The binder covers a stretch of helices and connecting loops on a DUF5071 domain-containing protein from Leptospira, a surface where aromatic rings and leucines lie among polar and charged side chains. It is a minibinder of 76 residues, and it meets the target with both its strands and its loops. All structures and effects here are computed predictions, and real binding may differ.

Target sequence: MDQNEIFQNLQNLDWSLPDDIQKNAITNLLKCTDEEIELLILPLTKWHWENASIVLENIDPKCLEKYTEKILLWLQDRNWPGSERILRILKKIDKKCIINSLLYSIDVAKRSNDTIWEESLLDFLEEIEPEPRKN

Starting binder: MTARRVPALTPRNQGEYRVLAIAAVGGDYFAYVAESEEALKALIREDYPDGPVLLFLVRLVDPEDGRSETSIETLN

Predicted starting complex, target first:
């Protein structure tokens, strides 16, 4: 997809637009290349994020593996549009592919004093870790 | 700061900034926030002085309800 075309489709993810425009944008963006996937992660404004998360949920999780660090930014606030869907997406990504970016992001949140993001990431880490063995 | 590159366009990265952008340089994409379009373009020209940069600009009209105005430009 050329760059003007992809930017037009991103703009058309806007929740306030007519439903047929939104659905056409979602359909077109399912044809994005691997490099274009990055544009679907927290695109533009919150008005675009619900539909962007719908596109991402229909992309093969293997294609998302190289963007895990950016996707984890969507967990900075669990009330952000699409955040619940993003959690489902992250749980489909191979744990070996996500664990290092998750630990790195937790360290960044801690060093930045972003306690809400840190707690959100720690909660996600608990969901994907095996239960500790009792002694 | 009047303009800066950010890892992603998020409410936490936007702060009091009223202009957002995605800059396409070659095959790569970069997010920016700025107080003004002028400040944004100045920073992008500093980062990529040889151009061209395809720029998707978002001007926030009302941050609370998310109203925005958008344009697509080439920055030389």
């Amino acid at each position: 997809m050329d760059q003007n075309e992809i930017f037009q489709n991103l703009q058309n993810l806007d929740w306030s637009l007519p439903d047929d425009i939104q659905k056409n944008a979602i359909t077109n963006l399912l044809k994005c290349t691997d490099e274009e996937i990055e544009l679907l992660i927290l695109p533009l404004t919150k008005w675009h994020w619900e539909n962007a998360s719908i596109v991402l949920e229909n992309i093969d999780p293997k294609c998302l593996e190289k963007y895990t660090e950016k996707i984890l930014l969507w967990l900075q606030d669990r009330n952000w549009p699409g955040s619940e869907r993003i959690l489902r997406i992250l749980k489909k990504i191979d744990k070996k592919c996500i664990i290092n970016s998750l630990l790195y992001s937790i360290d960044v949140a801690k060093r930045s004093n972003d306690t809400i993001w840190e707690e959100s990431l720690l909660d996600f880490l608990e969901e994907i870790e095996p239960e500790p063995r009792k002694n | 700061m009047t303009a800066r590159r950010v890892p992603a366009l998020t409410p936490r990265n936007q702060g009091e900034y009223r202009v957002l952008a995605i800059a396409a340089v070659g095959g790569d994409y970069f997010a920016y926030v700025a107080e003004s379009e002028e400040a944004l373009k100045a920073l992008i020209r500093e980062d990529y002085p040889d151009g061209p940069v395809l720029l998707f600009l978002v001007r926030l009209v009302d941050p609370e309800d998310g109203r925005s105005e958008t344009s697509i430009e080439t920055l030389n």

At the outset, the binder's strand residues I22, Y29, L54, F56 and I72 gather around F7 on a target helix, and binder T70 hydrogen-bonds to target Q11 one turn further along. A binder loop, from A8 to R12, runs across target L42, L44, W49 and W80 and reaches Q76 and D114. Each mutant is compared with its parent, the best design up to that point.

Changing I to L at position 72 is expected to make little difference, so the starting design remains the parent. On the binder's fifth strand, isoleucine rests against target F7, and leucine keeps that contact while also reaching target N4. Binder I22, Y29 and L54 lose their packing with F7, so the isomer seems to rearrange the contacts around the ring for no net gain.

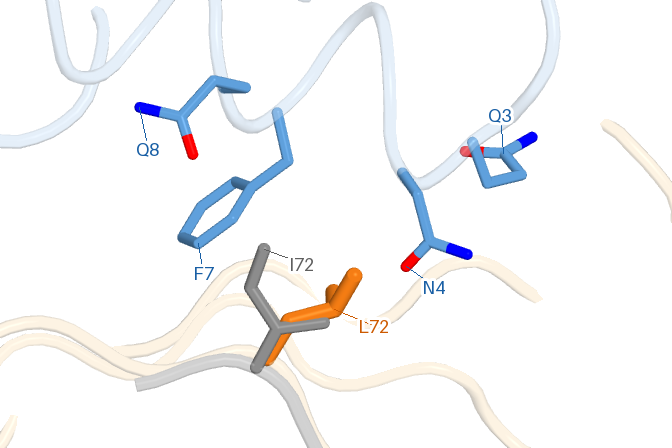
I to L at position 72, with the old side chain in gray, the new one in orange, and target Q3, N4, F7 and Q8 in blue. Here and below, any dashes link polar atoms that lie close in one sampled model; only those that persist from model to model count as bonds in the text.

L to V at position 60 is predicted to be neutral and is not kept. This leucine on the fourth strand only grazes target T45, and the shorter valine has no lasting contact with the target. Binder A24 and Y29 pick up target Q3, without evident benefit.

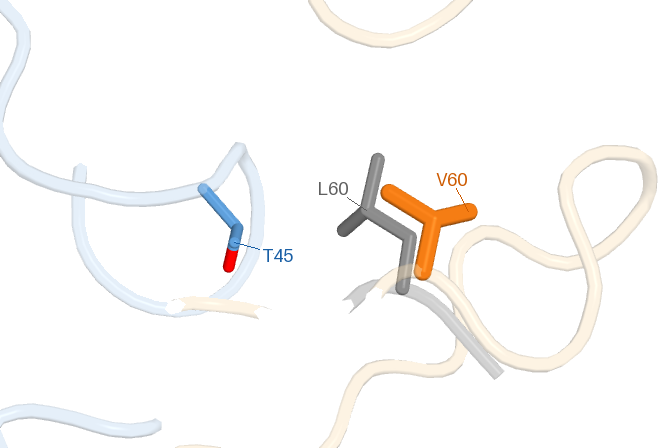
L to V at position 60, shown with target T45.

With D to E at position 65, the expected effect is again negligible, and aspartate stays. The parent's loop residue makes a backbone hydrogen bond to target W47, whereas glutamate, with the same charge on a longer arm, finds no stable partner. That hydrogen bond appears to be dispensable here.

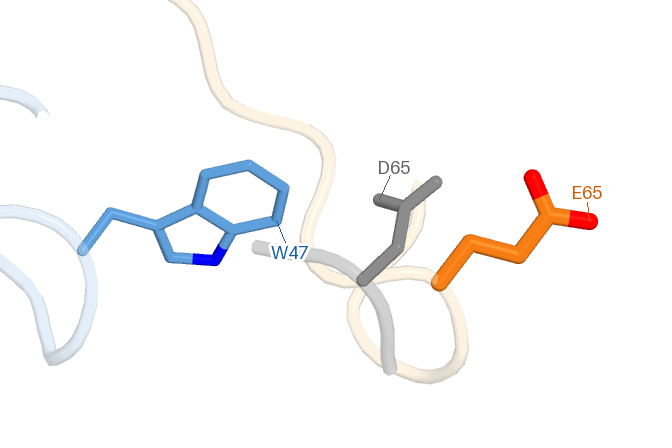
D to E at position 65, shown with target W47.

G to F at position 66 is expected to help, and this mutant becomes the parent. The glycine, on the fifth strand, makes only glancing contact with target T45 and W47. Phenylalanine lays a ring against W47, although neighbouring binder D65 gives up its backbone hydrogen bond to that residue. Covering part of a large indole with nonpolar surface plausibly outweighs the lost bond, and replacing glycine may also steady the backbone.

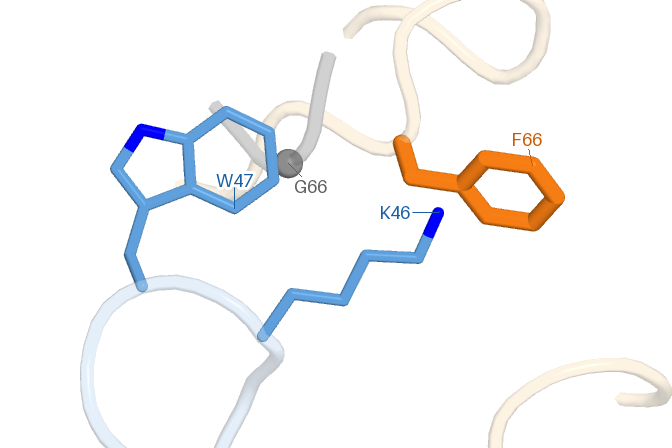
G to F at position 66, beside target K46 and W47.

The mutation L to T at position 9 is expected to hurt badly and is dropped. In the parent this loop leucine only brushes target L42, yet with threonine the binder can no longer be placed reliably on the target. So light a contact does not explain the loss. One possibility is that a polar, beta-branched residue disturbs the shape of the loop that presents binder P11 and R12.

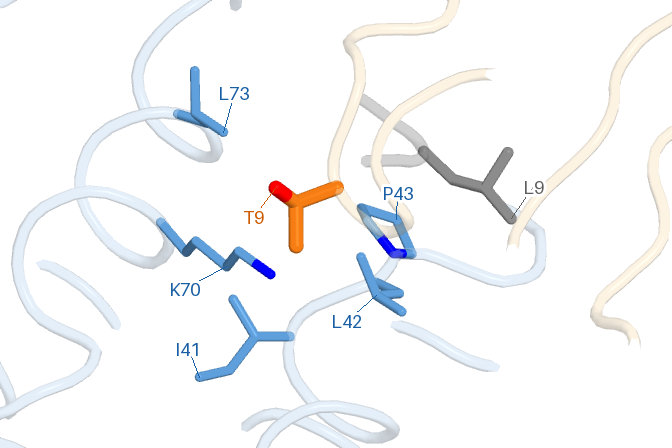
L to T at position 9, with the mutant superimposed on the parent's pose near target I41, L42, P43, K70 and L73.

Going from V to A at position 25 is also expected to hurt, so valine is retained. It sits on the second strand at the fringe of target Q3, and alanine makes no persistent contact at all. The interface offers little explanation, but valine favors strand geometry more than alanine does, so the cost may lie within the binder's own fold.

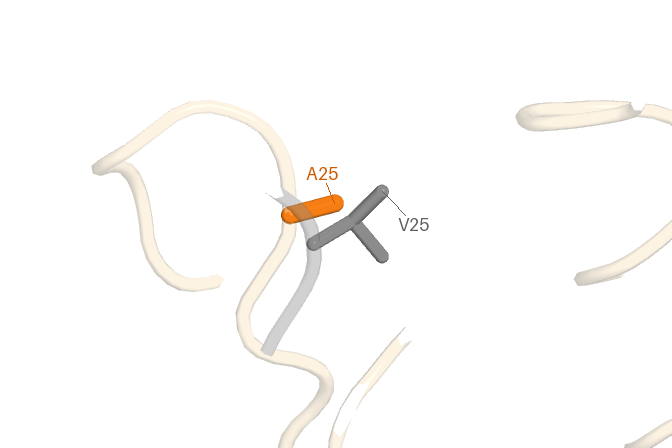
V to A at position 25, with no target residue near enough to draw.

For Q to V at position 14, the prediction is essentially unchanged, and the parent stands. The loop glutamine hydrogen-bonds to the backbone of target L44, which a valine side chain cannot do, and the position falls out of contact. Meanwhile binder Y29 reaches target I6, binder F66 meets target T45, and binder D65 recovers its backbone bond to target W47. These gains may offset the loss.

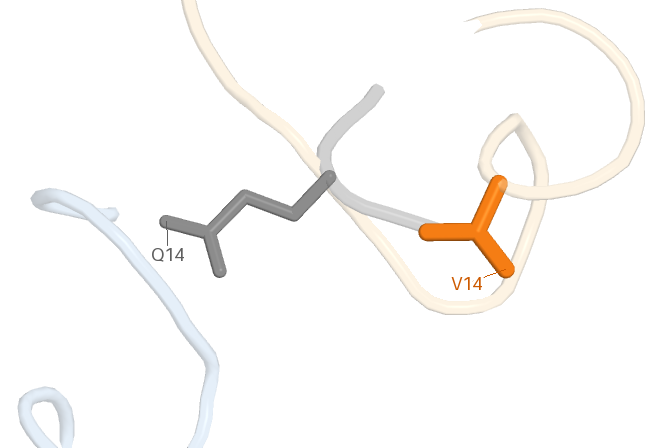
Q to V at position 14, with the parent superimposed on the mutant's pose and no target residue near enough to draw.

Q to F at position 14 is expected to hurt a great deal and is discarded. The bond to the target's L44 backbone again disappears, and the ring only skims that leucine. Binder F66 comes off target W47 as binder D65 regains its backbone bond there. Since valine loses the same L44 bond without penalty, the likelier trouble is fitting a bulky, rigid ring beside this target loop.

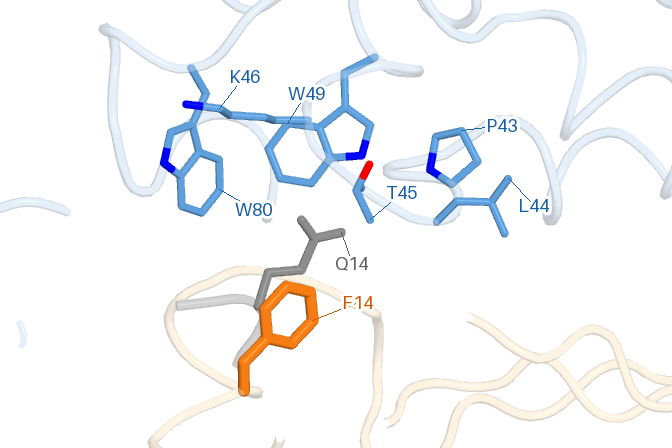
Q to F at position 14, among target P43, L44, T45, K46, W49 and W80.

The change of F to L at position 56 is expected to help, and it joins F66 in the new parent. From the fourth strand, both side chains nestle against target F7, L10, Q11 and L44. With the partners unchanged, the inference is that the smaller, more flexible leucine fits this largely nonpolar patch more comfortably. Binder I72 now leans on target Q11 as well. Binder F66 loses its packing with target W47, so that particular contact does not seem essential.

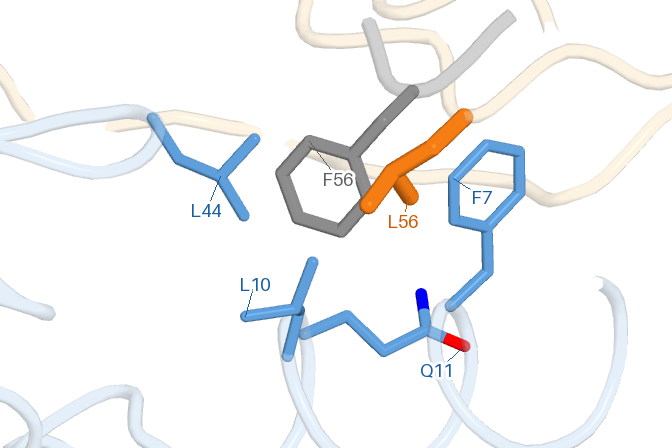
F to L at position 56, facing target F7, L10, Q11 and L44.

T to S at position 70 should neither help nor hurt, and threonine is kept. On the fifth strand, threonine both hydrogen-bonds to target Q11 and lies against it. Serine lacks the methyl group and loses the packing but preserves the bond, which suggests that the methyl contributes little.

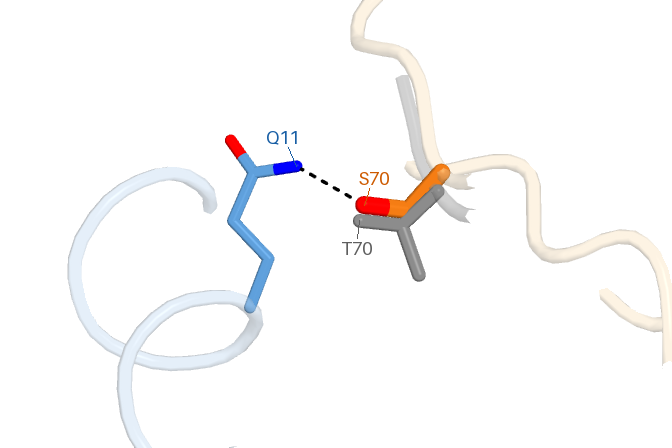
T to S at position 70, next to target Q11.

Little change is expected from T to S at position 10, which is not carried forward. In this parent the loop threonine has only marginal contact with target L42 and L73, and serine has none that persists. There appears to be little at the interface for the smaller residue to lose.

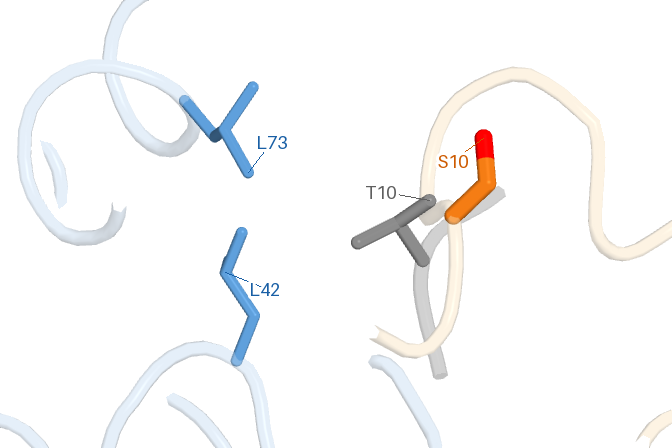
T to S at position 10, shown with target L42 and L73.

Mutating I to W at position 72 is expected to hurt, so isoleucine stays. It lies against target F7, Q8 and Q11, and tryptophan keeps these partners while adding target N4 and a hydrogen bond to Q11. Binder A8 also gains target L42, and binder T10 gains target W49 and W80. On the fourth strand, however, binder L54 loses target Q3 and N4, and binder L56 loses target L10. The large indole may prop the sheet away from the helix, gaining contacts at its neighbours' expense, whereas the earlier leucine added no bulk.

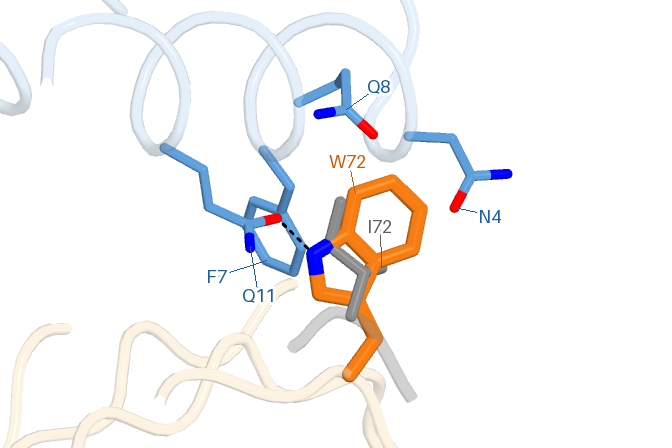
I to W at position 72, against target N4, F7, Q8 and Q11.

L to F at position 54 comes out about level with the parent in the prediction and is set aside. Leucine on the fourth strand fits against target Q3, N4 and F7, while phenylalanine makes only faint contact with Q3 and F7. In the binder's loop, P7, A8 and T10 gain target L73, L42 and W49 respectively, and R12 slips off target Q76. Contact seems to shift from sheet to loop with no overall advantage.

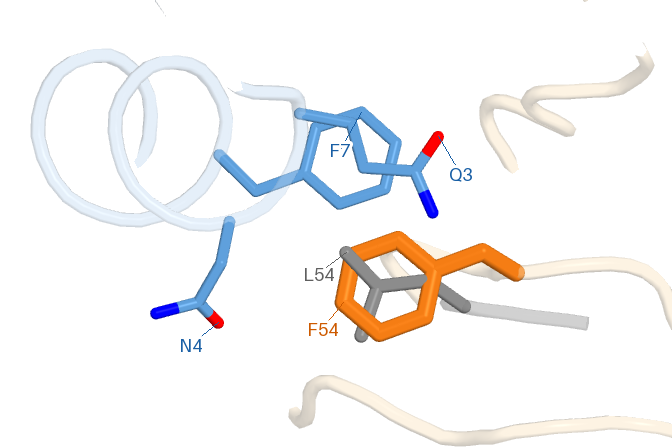
L to F at position 54, near target Q3, N4 and F7.

L to Y at position 56 is expected to hurt severely, and leucine remains. Tyrosine still meets target F7, Q11 and L44 but loses L10, and binder I72 comes away from target Q11. Ring size is probably part of the cause, since phenylalanine also fares worse than leucine here. Phenylalanine does reach L10, though, which points to tyrosine's hydroxyl as a further burden: it would be costly to bury in a nonpolar patch without a hydrogen-bond partner.

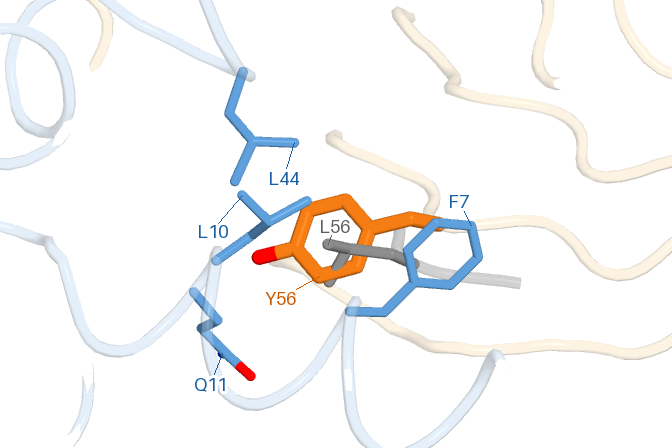
L to Y at position 56, facing target F7, L10, Q11 and L44.

No appreciable effect is expected from R to W at position 12, and the parent keeps arginine. This loop residue lies along target Q76 and forms a salt bridge with target D114. Tryptophan gives those up, instead contacting target T45 and hydrogen-bonding to the backbone of target L44. Very different side chains thus find different partners, apparently of similar worth.

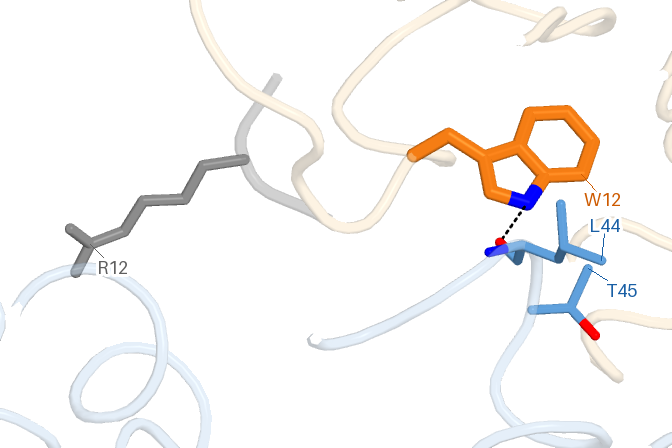
R to W at position 12, with the parent superimposed on the mutant's pose beside target L44 and T45.

A to G at position 8 is predicted to leave matters much as they are and is not adopted. Alanine just reaches target K70, and glycine sits loosely by target E38 and K70. The surrounding binder loop changes more: L9 gains target E38 and L39, and T10 gains target L42, while P11 leaves target W49 and W80, and R12 leaves target Q76. Glycine's flexibility may let the loop settle into another, comparable arrangement.

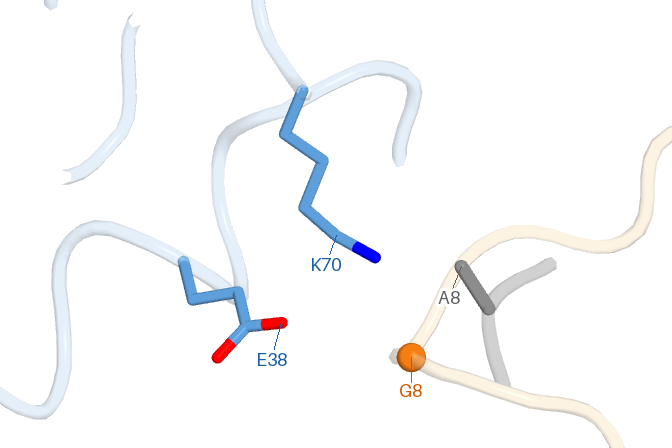
A to G at position 8, shown with target E38 and K70.

V to A at position 58 is expected to help, and the mutation is kept. Valine on the fourth strand presses against target L44, whereas alanine hardly reaches it. The gains lie in the binder's loop, where P7 makes a backbone hydrogen bond to target K70, A8 settles on target L42, and T10 meets target W49. Removing bulk over L44 may allow the rest of the binder to seat more closely.

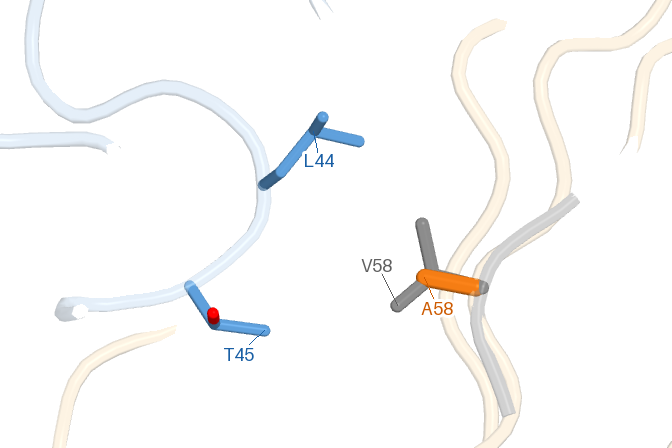
V to A at position 58, beside target L44 and T45.

The best design overall combines G to F at position 66, F to L at position 56 and V to A at position 58. Together they are expected to help greatly relative to the start, and the interface is modelled with confidence.

Final binder: MTARRVPALTPRNQGEYRVLAIAAVGGDYFAYVAESEEALKALIREDYPDGPVLLLLARLVDPEDFRSETSIETLN

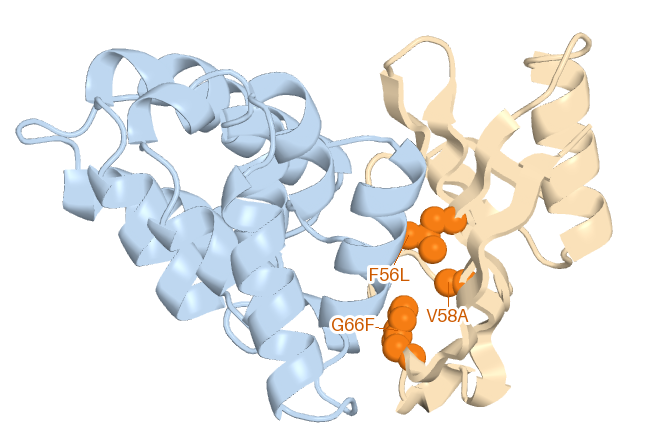
The final complex, with the target in pale blue, the binder in pale orange, and the side chains that differ from the start as orange spheres.

What the predictions favor against this target is a closely fitted nonpolar sheet over its F7, L10, L39 and L44. Binder L20, I22, A24, Y29, L54, L56 and I72 supply that face, and size matters within it. Position 56 does best with leucine, position 58 does better with alanine than valine, and position 72 suits a medium aliphatic residue, isoleucine or leucine. Beside them, either threonine or serine at position 70 provides a hydrogen bond to target Q11.

Toward the target's T45 to W47 segment, the predictions prefer phenylalanine to glycine at binder position 66. In the final model it lies against target T45 and K46 and makes a backbone hydrogen bond to T45, while binder D65 forms a salt bridge with K46 and binder R67 covers W47. The binder loop from P7 to R12 completes the interface, placing T10 and P11 on target W49 and W80 and pairing R12 with target D114, although it tolerates the mutations tried at positions 8, 10 and 12.

The predictions argue against aromatic rings at binder positions 14 and 56, tryptophan at 72, threonine in place of L9 and alanine in place of V25. They favor side chains that let their neighbours sit well on the target, even when a larger residue would make more contact of its own.